An arginine on a loop, next to a helix bearing leucine and histidine side chains, was the most distinctive residue of this site on the periplasmic divalent cation tolerance protein from Myceligenerans xiligouense. A second helix and another loop arginine filled out the surface facing the binder, a nanobody.

The target sequence was: MEGRADPGLVQVTSMFDDEAAALELAEGAVQARLAASAQVEGPITSVYRLEGEIHREREWRLVLKTRPALVDHLVLHVRALHTCDVPEIIVTPIVGAGIEYAAWATGGHDEPTRRTARSPGALS

The starting nanobody was: QVQLQESGGGLVQPGGSLRLSCAASGSISKDYLMGWYRQAPGKQREPVAISITESRTLYAEPVKGRFTISRDNAQNKVYLQMNSLKPEDTAVYYCWLDDHDKNRESWGQGTQVTVSS

Every structure and outcome here was computed, so anything said about binding is a prediction and was never measured. Numbering runs sequentially along each chain and follows no antibody scheme.

In the starting design, which was the first reference, binder D31 in CDR1 and D101 in CDR3 formed salt bridges with target R33, and binder H100 lay against it. Target R67 paired with D98 and hydrogen-bonded to N103, both in CDR3. Binder Y37, P47, I50, L58 and W96 covered the helical stretch from target L70 to H77, while binder I52 rested on target A32.

The first step, R56N in CDR2, ranked about the same as the reference. The arginine had only grazed target G28, A32 and H77, and the asparagine grazed A32 alone, so there was apparently little to lose. The mutation was not kept.

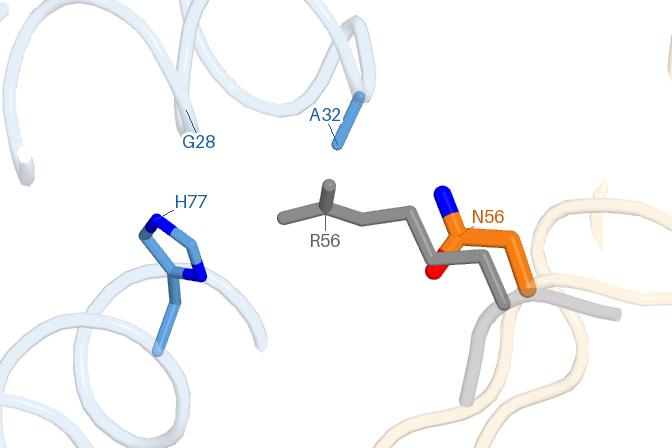
R56N beside target G28, A32 and H77, with the old side chain in gray, the new one in orange and target residues in blue. Each close-up shows one of several predicted models, with close polar atoms joined by dashes; the text goes by what most predictions agree on, which may be fewer bonds.

Combining R56Q with the CDR3 mutations D98Y, H100D and N103D ranked worse. The old CDR3 side chains had engaged target R33, R67 and L70. The variant could not be placed reliably on the target, which left no new contacts to read and no way to divide the blame.

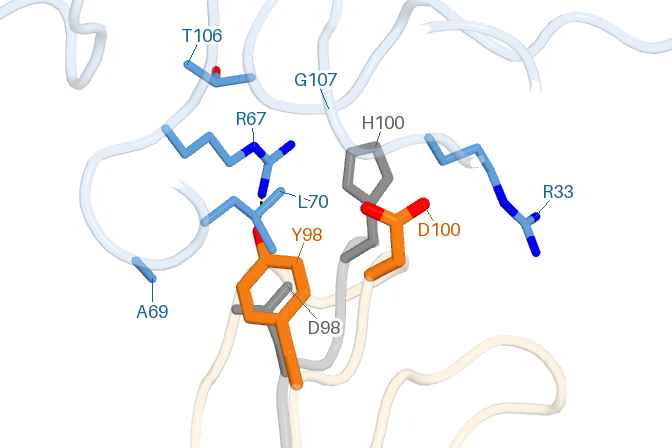
H100D and D98Y with target R33, R67, A69 and L70.

R56L, D98E and N103R together ranked far worse, and again the binding geometry was uncertain. Glutamate preserved the charge that had paired with target R67, though on a longer arm, while binder R103 put a positive charge where asparagine had hydrogen-bonded to that arginine. Repulsion was a plausible cause, but the step did not isolate it.

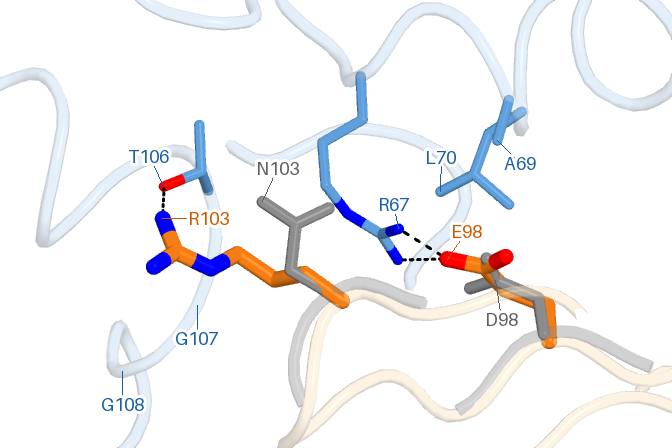
N103R and D98E near target R67, L70 and T106.

Next came D31E, Y59E and D98N, which also ranked far worse. Binder D31 had paired with target R33, and Y59 in CDR2 had just brushed target L76. The amide at binder position 98 removed the charge behind the salt bridge to target R67. No dependable pose emerged to show which change mattered.

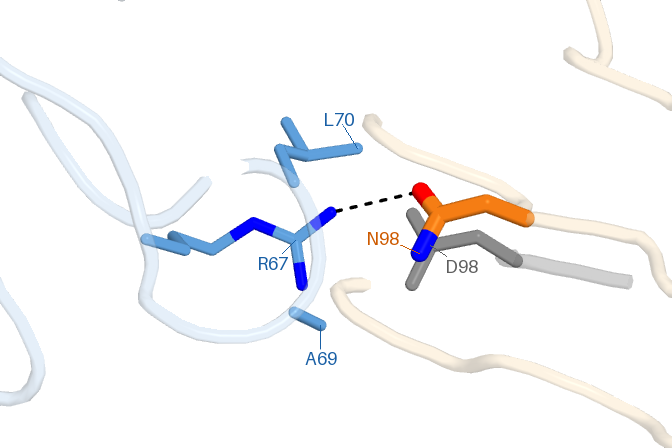
D98N with target R67, A69 and L70.

N103Q on its own left the ranking essentially unchanged. The longer amide gave up the hydrogen bond to target R67 and instead hydrogen-bonded to target T106 and lay against it. This looked like an even exchange, and the starting design remained the reference.

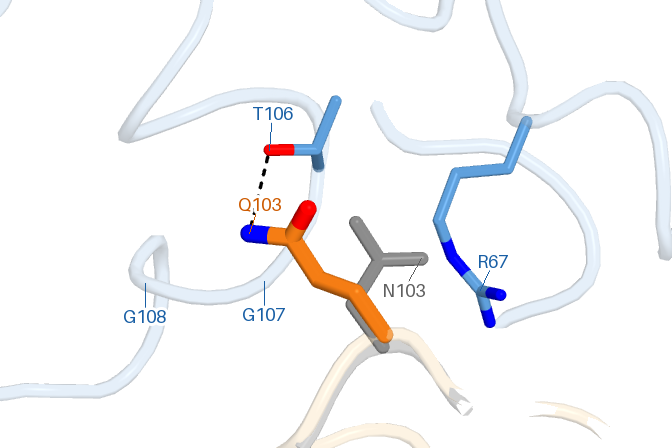
N103Q among target R67, T106, G107 and G108.

With R56M, D98E, N103H and R104Y, the design ranked worse. Binder D98, N103 and, marginally, R104 had all met target R67, so the step rebuilt much of that arginine's surroundings. The predicted complex was too uncertain to say what the replacements did.

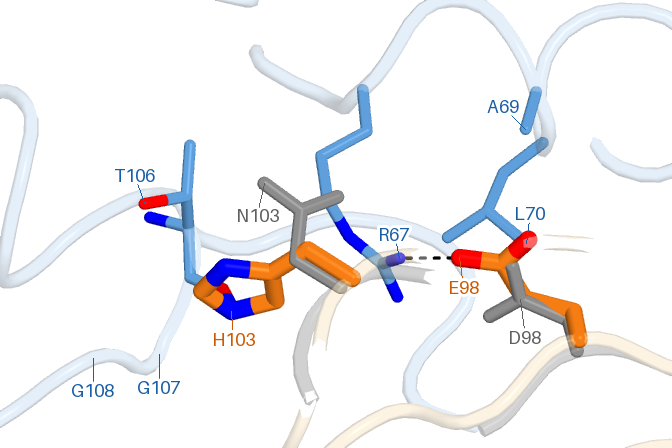
D98E and N103H near target R67, A69, L70 and T106.

The set I52F, H100R, N103M and R104V ranked far worse and gave no trustworthy pose. A bulky ring replaced the isoleucine on target A32, and a cation replaced the histidine on target R33. The amide that had bonded to target R67 was also removed, along with the binder arginine that skimmed it. Crowding or like charges could have been responsible.

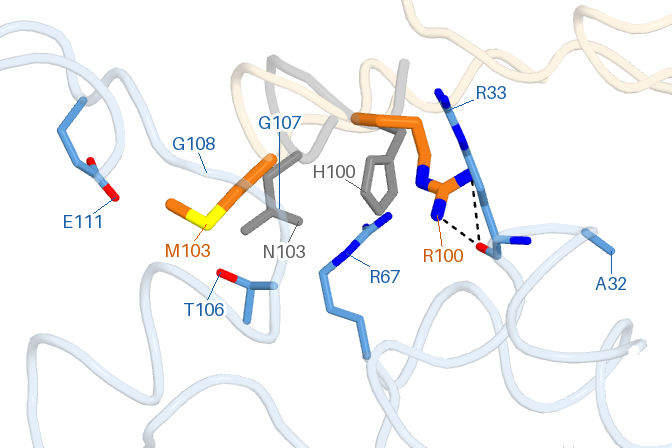
H100R and N103M with target A32, R33, R67 and T106.

D98Y alone ranked better and became the reference. The aspartate had formed a salt bridge with target R67 and touched L70, whereas the tyrosine hydrogen-bonded to R67 and covered both A69 and L70. Elsewhere, binder D31 settled against target R33, while binder D101 lost its salt bridge to R33 and binder N103 its hydrogen bond to R67. The ring probably suited this small nonpolar patch while still offering the arginine a polar partner. The same mutation had been part of the second step, so that loss evidently depended on its companions.

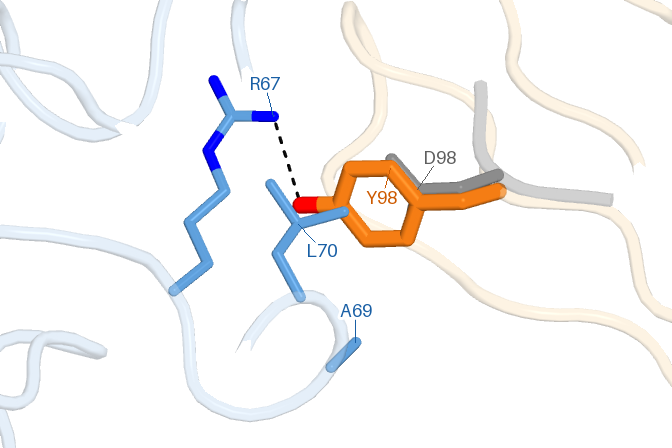
D98Y with target R67, A69 and L70.

On the Y98 background, R56K, N103S and E105K ranked far worse. In this reference, binder R56 hydrogen-bonded to the backbone of target G28 and leaned on A32, binder N103 lay against target R67, and binder E105 against target A69. The variant had no reliable placement, but reversing a charge to positive near target R67 may have been unfavorable.

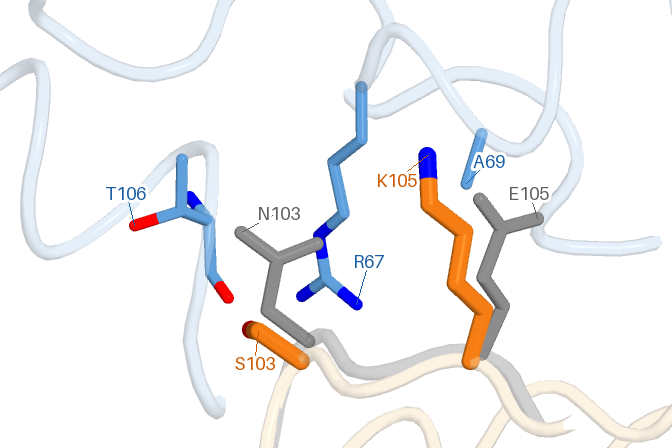
E105K and N103S, laid onto the earlier design's pose, with target R67, A69 and T106.

L33Q in CDR1, with I50K, I52L and L58I in CDR2, ranked worse. Binder Q33 gained a hydrogen bond to the backbone of target A32, where leucine had only skimmed target L34 and L70. Binder K50 stayed on target H73, binder residue 52 moved from target A32 to L34, and binder residue 58 exchanged target H77 for L34 and H73 while keeping L76. Binder P47 picked up target H73, and binder D31 lost its packing against target R33. These contacts did not explain the loss, though partly burying a lysine could have been costly.

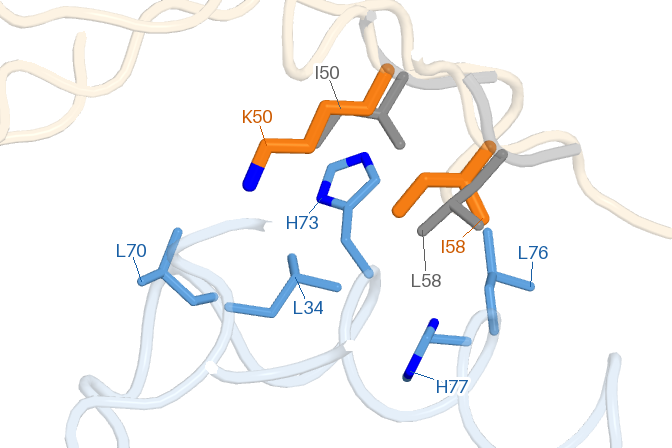
L58I and I50K with target L34, H73, L76 and H77.

I50Q, Y98S and E105Y ranked far worse, with no settled binding geometry. Binder I50 had rested on target H73, and binder E105 on target A69. Serine was presumably too small to cover target A69 and L70 as the tyrosine had, although its effect could not be separated from the other two mutations.

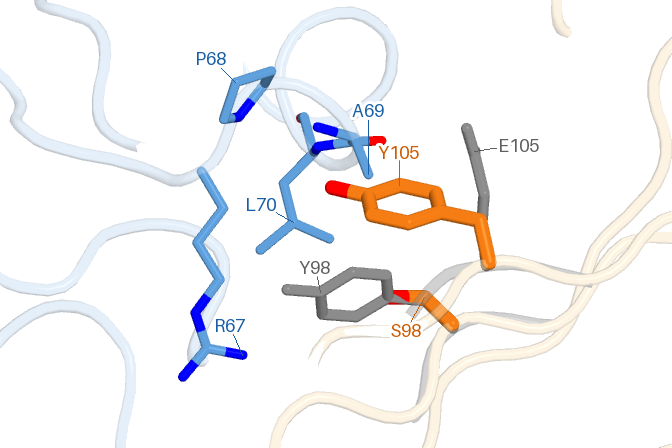
Y98S and E105Y, laid onto the earlier design's pose, with target R67, P68, A69 and L70.

The step carrying R56L, L58S, Y98F and N103L ranked worse. Binder L56 lost the hydrogen bond to target G28, and the small binder S58 scarcely reached target L76 and H77, which leucine had covered. Binder F98 kept the ring on target A69 and L70 and touched R67, but had no hydroxyl to bond with it. Binder L103 made a backbone hydrogen bond to target R67 and met G107. Those gains, and others at binder Y37 and I52, apparently did not offset the losses.

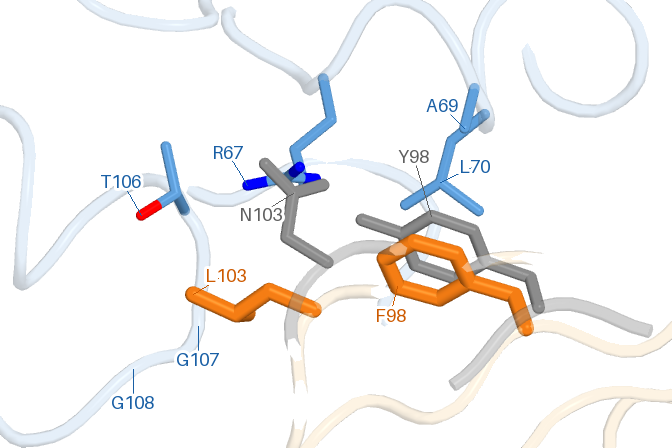
Y98F and N103L with target R67, A69, L70 and G107.

With L33T, Y98F, D99N and E105Q, the nanobody ranked far worse. Binder L33 had been marginal, and D99 in CDR3 had no consistent partner on the target. The step removed the tyrosine hydroxyl and two negative charges, which might have mattered at a site with two arginines, but the pose was too uncertain to confirm that.

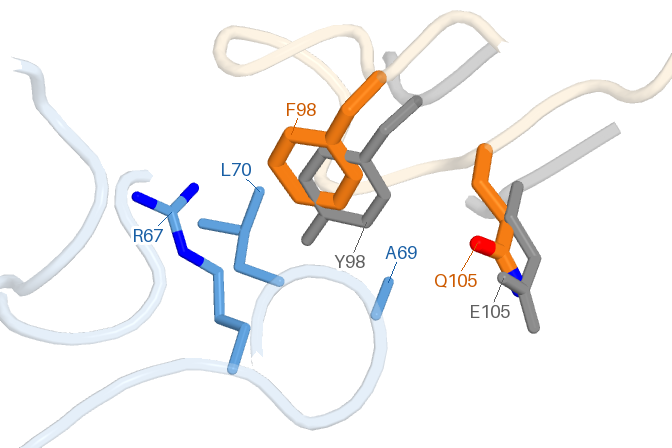
Y98F and E105Q with target R67, A69 and L70.

W96Q, H100L and N103D, all in CDR3, ranked better and were carried into the reference. Glutamine hydrogen-bonded to target H73, where tryptophan had simply rested. Leucine kept the histidine's contact with target R33 and also reached L70, and aspartate added a salt bridge to target R67. Binder D101 regained its salt bridge with target R33, and packing was gained at binder L33 and I50 but lost at binder D31, Y37 and R56. Giving both arginines acidic partners plausibly helped, though no single mutation could take the credit.

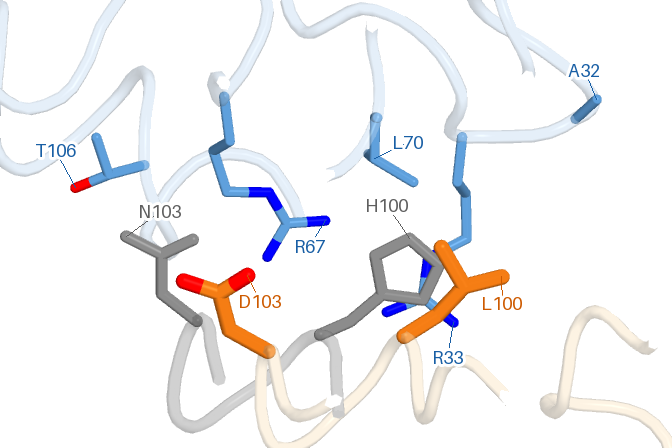
H100L and N103D with target A32, R33, R67 and L70.

L33I, T57L, D99L and E105V together ranked better and became the reference. Binder I33 only grazed target L34, L70 and H73, whereas leucine had pressed on H73. Binder positions 57 and 99 had no consistent target contact before or after, and binder V105 just reached target A69. Binder I52 shifted from target A32 to L34 and binder R56 returned to target A32, while binder I50 let go of target L76 and binder L100 of target L70. The contacts offered no clear explanation, so the effect may have been indirect, through loop shape.

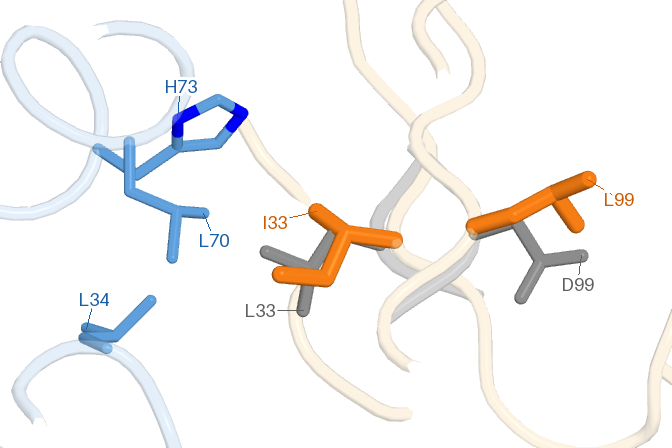
L33I and D99L with target L34, L70 and H73.

That design was the best overall. It carried L33I, T57L, W96Q, D98Y, D99L, H100L, N103D and E105V, ranked far better than the start, and had a confidently predicted interface.

Its sequence was: QVQLQESGGGLVQPGGSLRLSCAASGSISKDYIMGWYRQAPGKQREPVAISITESRLLYAEPVKGRFTISRDNAQNKVYLQMNSLKPEDTAVYYCQLYLLDKDRVSWGQGTQVTVSS

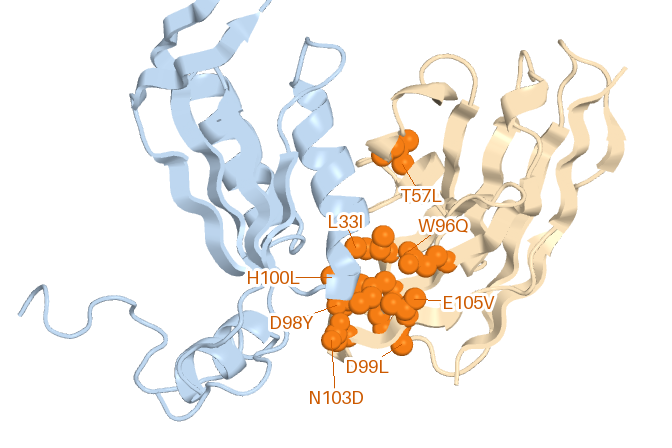
The final complex, with the target in pale blue, the binder in pale orange and side chains that differ from the start as orange spheres.

The predictions favored a binder that met both target arginines with acids: binder D31 and D101 on target R33, with binder L100 alongside, and binder D103 on target R67. They favored tyrosine at binder position 98, over target A69 and L70, the only gain traced to a single mutation. Along that helix, binder Y37 and Q96 hydrogen-bonded to target D72 and H73 respectively. Nonpolar binder P47, I50, I52 and L58 covered target L34, D72, H73, L76 and H77, and binder R56 leaned on target A32.

The predictions disfavored sets that put positive charge at binder position 50, 100, 103 or 105, shrank position 58 or 98 to serine, or took the hydroxyl from Y98. Each of those mutations came with companions, so they remained suspects rather than proven causes.